Designing a minibinder against a macrolide ABC transporter ATP-binding protein

The target was a macrolide ABC transporter ATP-binding protein, or possibly one domain of it.

Target sequence: MIELKGVKKIYQMDHVKVAALRGIDLKIEEGEYVAIMGPSGSGKSTLMHIIGCLDRPTEGLYIFRNTPVHELTEEKLAEIRRDRVGFVFQNFNLLPRITARENVELPMIYKGIKAKERHQRAVELLRKVGLGARVNHKPTELSGGERQRVAIARALANEPDIILADEPTGNLDTKTEEEILKIFDQLWDEGKTIIVVTHDPEVAAHAKRIIHIRDGKIVD

Starting binder sequence: SLTFEEKRFIIFMEFFEKVNKNLENLTDEEGKEIELLFYKLLYLDAGKVKELRKEVEKLLEKYEAKGDEKTKAAVDILSFIVNSLKSLAQ

Predicted starting complex, target first:
Amino acid sequence: MIELKGVKKIYQMDHVKVAALRGIDLKIEEGEYVAIMGPSGSGKSTLMHIIGCLDRPTEGLYIFRNTPVHELTEEKLAEIRRDRVGFVFQNFNLLPRITARENVELPMIYKGIKAKERHQRAVELLRKVGLGARVNHKPTELSGGERQRVAIARALANEPDIILADEPTGNLDTKTEEEILKIFDQLWDEGKTIIVVTHDPEVAAHAKRIIHIRDGKIVD
Amino acid sequence: SLTFEEKRFIIFMEFFEKVNKNLENLTDEEGKEIELLFYKLLYLDAGKVKELRKEVEKLLEKYEAKGDEKTKAAVDILSFIVNSLKSLAQ
Repeated sequence: MIELKGVKKIYQMDHVKVAALRGIDLKIEEGEYVAIMGPSGSGKSTLMHIIGCLDRPTEGLYIFRNTPVHELTEEKLAEIRRDRVGFVFQNFNLLPRITARENVELPMIYKGIKAKERHQRAVELLRKVGLGARVNHKPTELSGGERQRVAIARALANEPDIILADEPTGNLDTKTEEEILKIFDQLWDEGKTIIVVTHDPEVAAHAKRIIHIRDGKIVD
Repeated sequence: SLTFEEKRFIIFMEFFEKVNKNLENLTDEEGKEIELLFYKLLYLDAGKVKELRKEVEKLLEKYEAKGDEKTKAAVDILSFIVNSLKSLAQ
């Protein structure tokens, strides 16, 4: 699924270089549930952004499903972000003035899916995450756990190859956190490839493989 | 010197923060139009920058023409996006 070899990320700021990643070697197979764990400033978010094609490596090789991502044009990277990656963010990133169903439809609109099909799929996905009764609710009418369930459904909308989650329970209480992590467990049981970025050992313990990152390197 | 992808991601994150800080200062119409730009920015590639900038300029002109105190937040957010997209096109 994902192969990184010697991946570096270096930001040039005037006369200062900041090495966010200093040579990452990592392979993730299809159907894995992987946690990337590290403290603030470790490079874990930078690694997530590169894996999600939100950013490009400065050096090294990134192969995503036999595609050499490190060589792609900006246009092809955007296609991978749209079609192949489902994002789940800590702050949900839901649009508060549209319904849960409309939030789930958004990625499908940009993929060009017709209205009838995307309406039907959005309802199906919301039922899958336990929100069948809430499809017409706005995020302001939902709990934090319900908002994150909407965000997970939205991440599934374009049938991605990977689900990439950044601190997906960081704004939730312990009980609600367990409910969300059970949804990720169920998605993994269905054969989904899941990558979770976290600093929380309790969250990381749900993954089947934990990768530790510090100072821009894997330290296992 | 930041790459296109780095600049785009920074703009996306700043836009998200600006919208969240102004949730109560946007009307329902303004909010719906501005919030849809989240996915246009997330999925943006270099070939689409000029088209998106022109779309946002039309929104900016619409809300500037109203001259209403309630449109100030929308005008500020849309102005940020227009200026950012001009910088990104370089």

All structures and effects on binding described here were computed predictions, not measurements.

The first variant was F16K+E35M. In the starting binder, F16 on helix 1 touched target N91, while E35 on helix 2 lay against target L95 and P96 and formed a salt bridge with R97. The pair was predicted to be advantageous, and the variant became the parent sequence. Both new residues contacted target N93, and M35 also met L95 and L106. Methionine plausibly suited these leucines better than a carboxylate did, although either mutation could have supplied the gain.

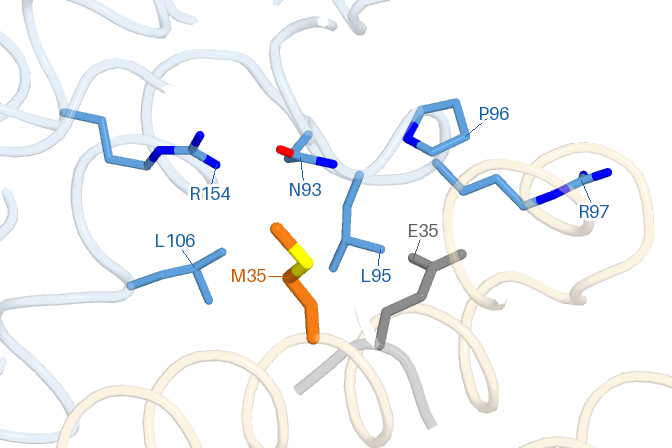
E35M beside target L95, R97 and L106, with the old side chain in gray, the new one in orange and target residues in blue. Throughout, dashed lines are the polar contacts of just the one model drawn; the discussion ignores those that don't recur across predictions.

L23A+M35E+L42V altered that methionine, along with L23, which touched target P96, and L42, which touched target F87 and hydrogen-bonded through its backbone to R81. Predicted affinity fell sharply, and the parent sequence was kept. No reliable bound structure emerged, perhaps because too much hydrophobic surface was removed at once.

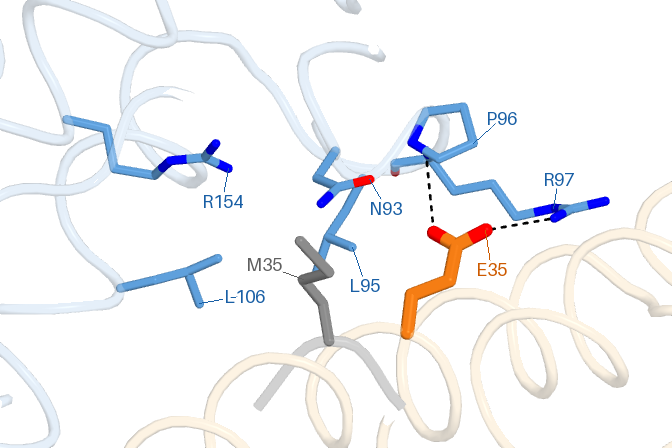
M35E with target N93, L95 and L106.

In D28E+K40Q, the original aspartate formed salt bridges with target R97 and K138, and the lysine rested on target Y110. The mutations were predicted to be tolerated, with essentially no change, and were not retained. E28 touched target R97 and I98 without the salt bridges and approached the like-charged E102, while Q40 stayed on Y110. Those salt bridges therefore seemed dispensable.

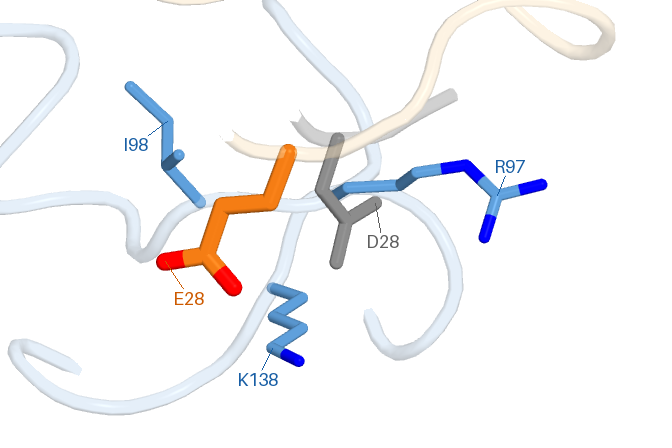
D28E with target R97, I98 and K138.

K40N+Y43D replaced the same lysine together with Y43, which lay against target R81, R82 and Y110. This variant was expected to be a stronger binder and became the parent sequence. N40 still touched target Y110, while D43 hydrogen-bonded to it and formed a salt bridge with R82. Placing an acid beside this basic patch was a likely, though not isolated, source of the gain.

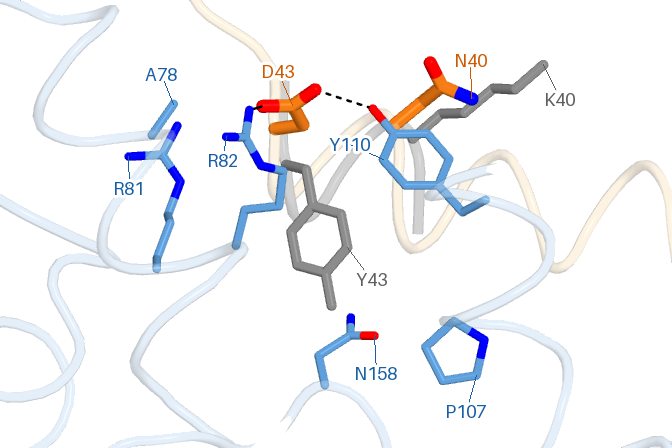
K40N+Y43D with target R81, R82 and Y110.

Next came K16R+D28H+G31A. Binder K16 contacted target F89 and N93, D28 touched target R97 and I98, and G31 grazed target L95. The variant was predicted to bind far worse and was dropped. Its placement was too uncertain to reveal a cause, though a side chain at binder position 31 may have crowded the interface.

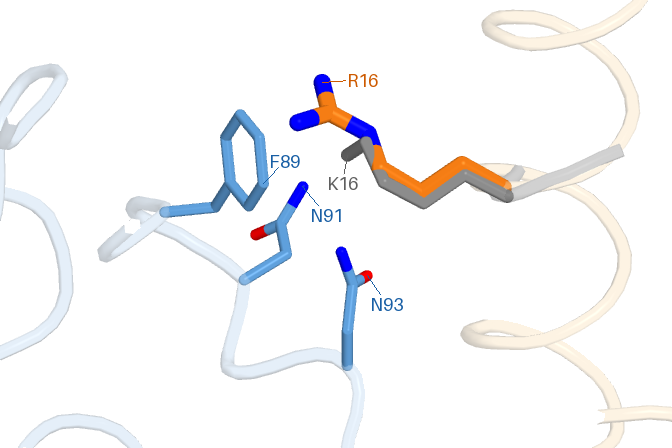
K16R with target F89, N91 and N93.

A46S changed an alanine on helix 3 whose backbone hydrogen-bonded to target E74. It was predicted to stabilize the complex and was carried forward. Serine preserved the backbone bond and also bonded to E74 through its hydroxyl, which probably explained the benefit: a polar interaction was added with little extra bulk.

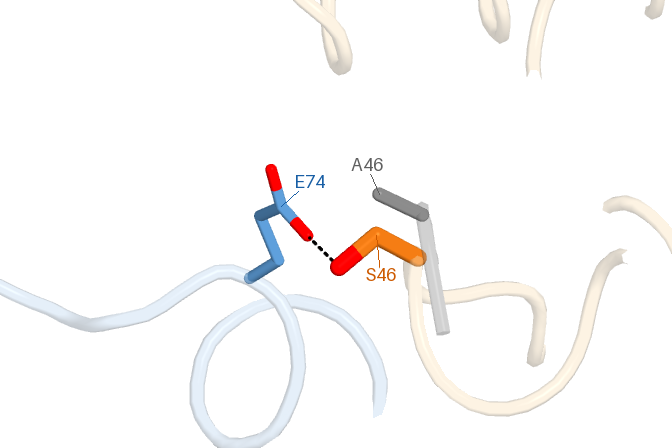
A46S with target E74.

In E5K+L42S, the glutamate had touched target L77 near the like-charged E74, and the leucine backbone had bonded to target R81. The pair was predicted to be severely damaging and was discarded. There was no dependable model of the complex. Lysine might have relieved repulsion from target E74 only to meet R56 and R81, or serine might have weakened hydrophobic packing.

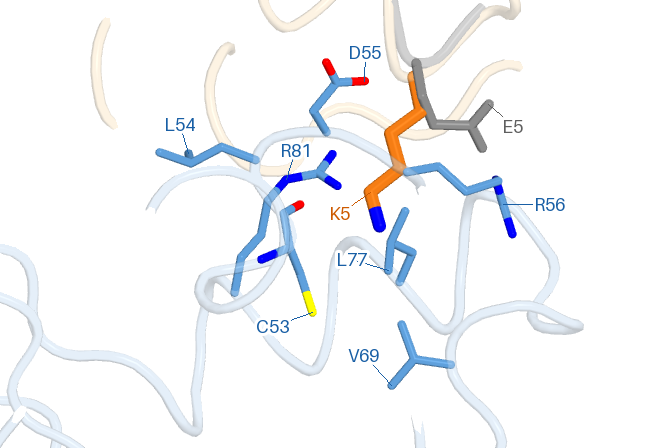
E5K, overlaid on the parent complex, with target R56, L77 and R81.

D28L+F38Y+K48Q involved D28 beside target R97 and I98, F38 in light contact with target F89, and K48 near the similarly charged target R82. Predicted affinity dropped steeply, leaving the parent sequence unchanged. The binder could not be placed with confidence, so contacts offered no explanation.

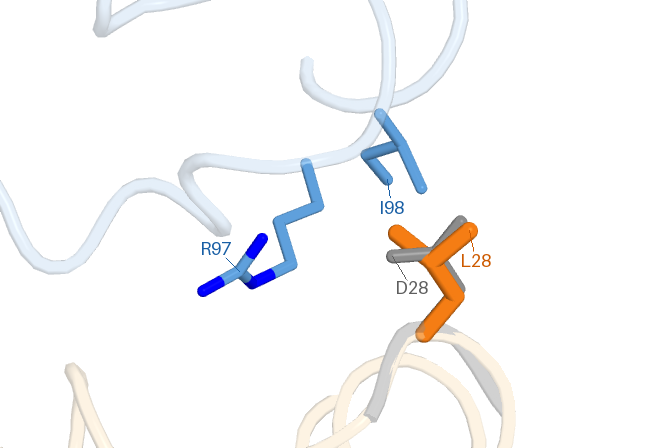
D28L, overlaid on the parent complex, with target R97 and I98.

N40Y+D43Y put aromatic rings at positions touching target Y110, replacing the aspartate paired with target R82. The variant was expected to be a much weaker binder and was rejected. Both tyrosines touched Y110, but the salt bridge and hydrogen bond of D43 disappeared, and binder L36 and Y39 lost contact with Y110. The bulky rings may have displaced their neighbors.

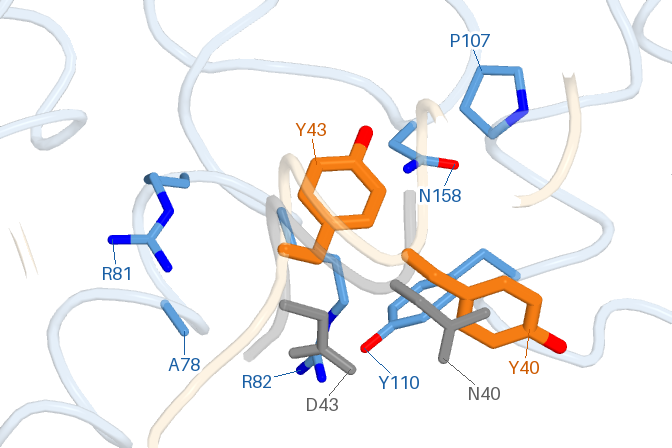
N40Y+D43Y with target R81, R82 and Y110.

L23Y enlarged a leucine nestled against target N93, L95 and P96. This mutation alone was predicted to destabilize the complex greatly and was not kept. No trustworthy arrangement was found, suggesting that the site could not accommodate a large ring with a polar tip.

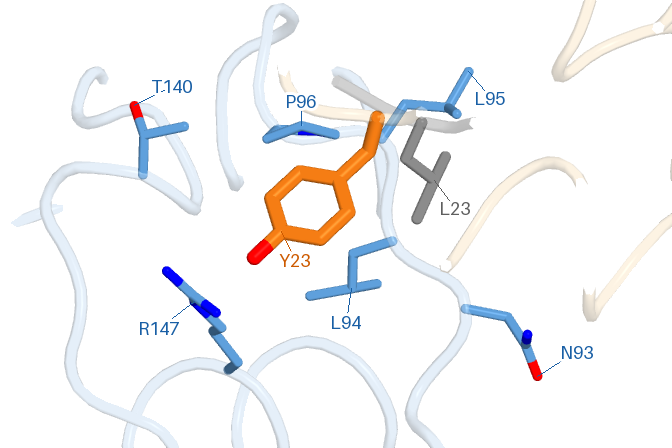
L23Y with target N93, L95 and P96.

E5T+G31V+S46R changed E5 beside target L77, G31 at the edge of target L95, and the serine bonded to target E74. It was predicted to bind much worse and was set aside. Its contacts were uncertain, but loss of the serine hydroxyl and crowding at binder position 31 were both possible causes.

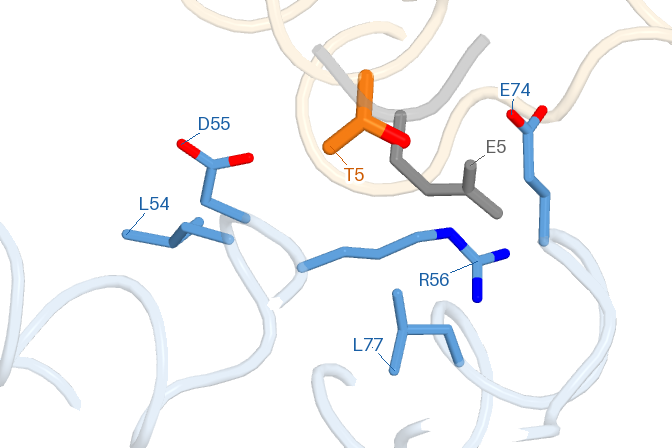
E5T with target R56, E74 and L77.

In E6D+K32S, binder E6 had formed a salt bridge with target K9, while binder K32 had paired with target E102 and touched I98. Predicted affinity fell heavily, and the parent sequence stood. No credible complex was obtained, possibly because aspartate had too short a reach and serine lacked the charge to sustain these pairings.

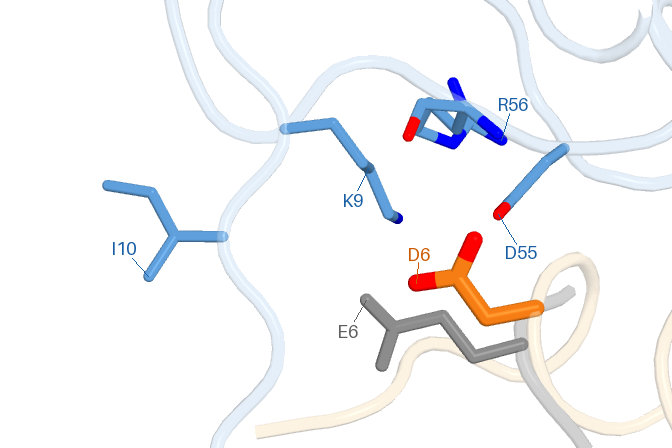
E6D, overlaid on the parent complex, with target K9 and D55.

M35G removed the side chain lying against target L95 and L106. It was predicted to be highly damaging and was not adopted. The binding mode became uncertain. Glycine probably left the leucines uncovered, and its flexibility may also have loosened helix 2.

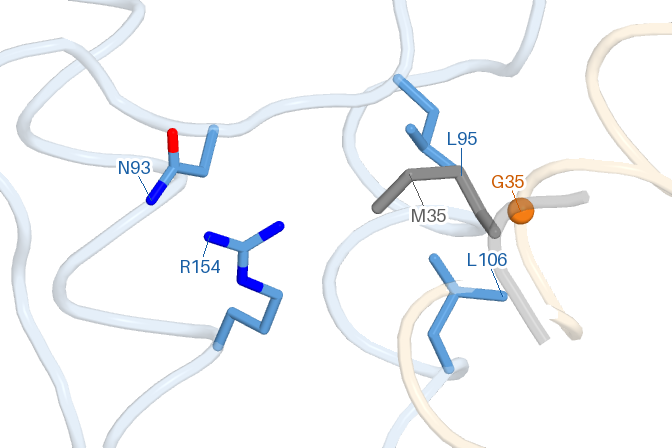
M35G with target L95 and L106.

F9K+L23I+D45R changed F9 against target H49 and L54, L23 against target N93, L95 and P96, and the loop residue D45 against target E74 and E75. Predicted affinity rose, and this became the parent sequence. Binder K9 hydrogen-bonded to target Y11 and H49 and formed a salt bridge with D55. I23 touched target N93, L94 and L95, and R45 lay along target E74, E75 and A78. Removing an acid from beside the glutamates may have helped, but the contributions could not be separated.

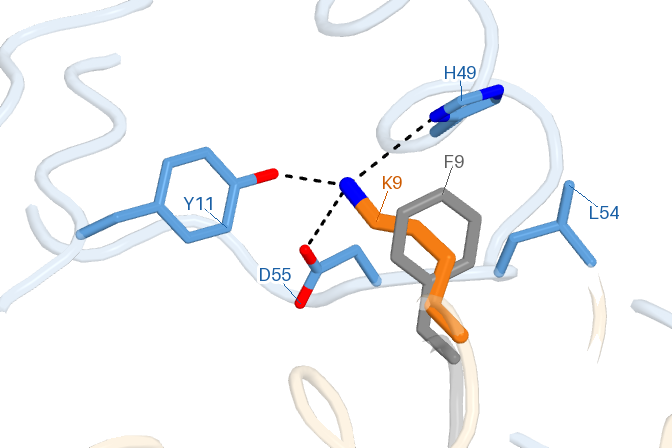
F9K with target Y11, H49, L54 and D55.

K9F+N40K+I81L replaced the lysine paired with target D55, the asparagine on target Y110, and I81 on helix 4, which had no persistent target contact. The variant was predicted to bind worse and was dropped. F9 touched target H49 and L54 without the lysine's polar bonds, K40 touched target Y110, and the backbone of binder L44 lost its bond to target R81. Any of these shifts might have contributed.

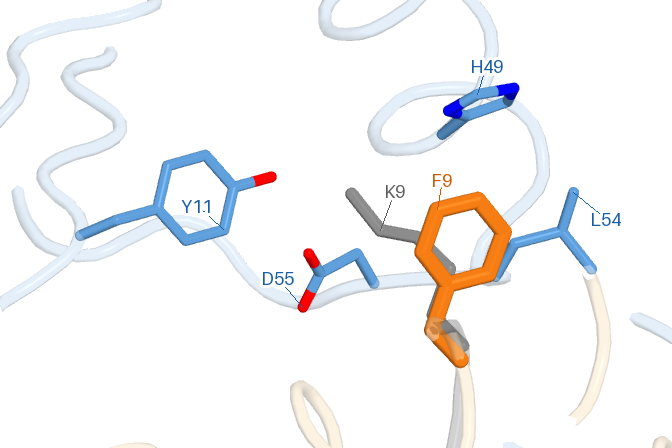
Binder K9F with target Y11, H49, L54 and D55.

K9F+F12L+I81L repeated two of those mutations, but kept N40 and changed F12, which brushed target L54 and F89. It was predicted to bind better and became the parent sequence. F9 again met target H49 and L54, while neither new leucine made lasting target contact. Binder K16 and N20 gained hydrogen bonds to the target backbone at Q90, N91 and N93, so the smaller L12 may have let helix 1 settle differently. The contrast with the preceding variant pointed to F12L, retention of N40, or both.

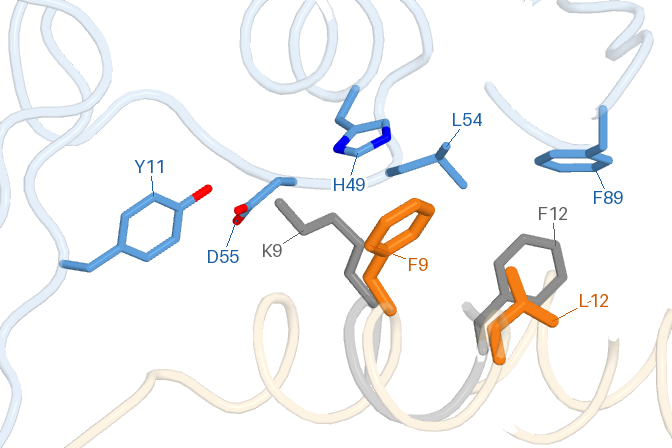
Binder K9F+F12L with target H49, L54 and F89.

This variant was the best overall and was predicted to bind far better than the starting design. It carried F12L+F16K+L23I+E35M+K40N+Y43D+D45R+A46S+I81L, with position 9 restored to phenylalanine.

Final binder sequence: SLTFEEKRFIILMEFKEKVNKNIENLTDEEGKEIMLLFYNLLDLRSGKVKELRKEVEKLLEKYEAKGDEKTKAAVDILSFLVNSLKSLAQ

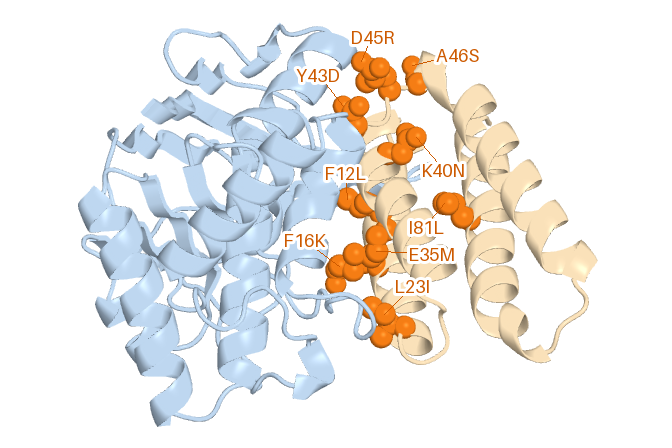
The final complex, with the target in pale blue, the binder in pale orange and side chains that differ from the start as orange spheres.

The predictions favored a binder with aliphatic side chains around target L95: leucine or isoleucine at position 23, and methionine at 35. Nearby, binder F38 covered target F89 and F92, and Y39 covered target L106, P107 and Y110. Around this hydrophobic center, the favored designs matched polar partners, with binder E6 at target K9, K32 at target E102, D43 at target R82, S46 at target E74, and R45 near target E74 and E75. Binder K16 and N20 bonded to the target backbone, while position 9 accepted either phenylalanine or lysine.

Single mutations gave the clearest predictions, favoring serine over alanine at binder position 46 and disfavoring tyrosine at 23 and glycine at 35. Less certainly, because the mutations came in groups, the predictions argued against tyrosines at both 40 and 43, added bulk at 31, replacement of E5, and shorter side chains at 6, 32 or 42.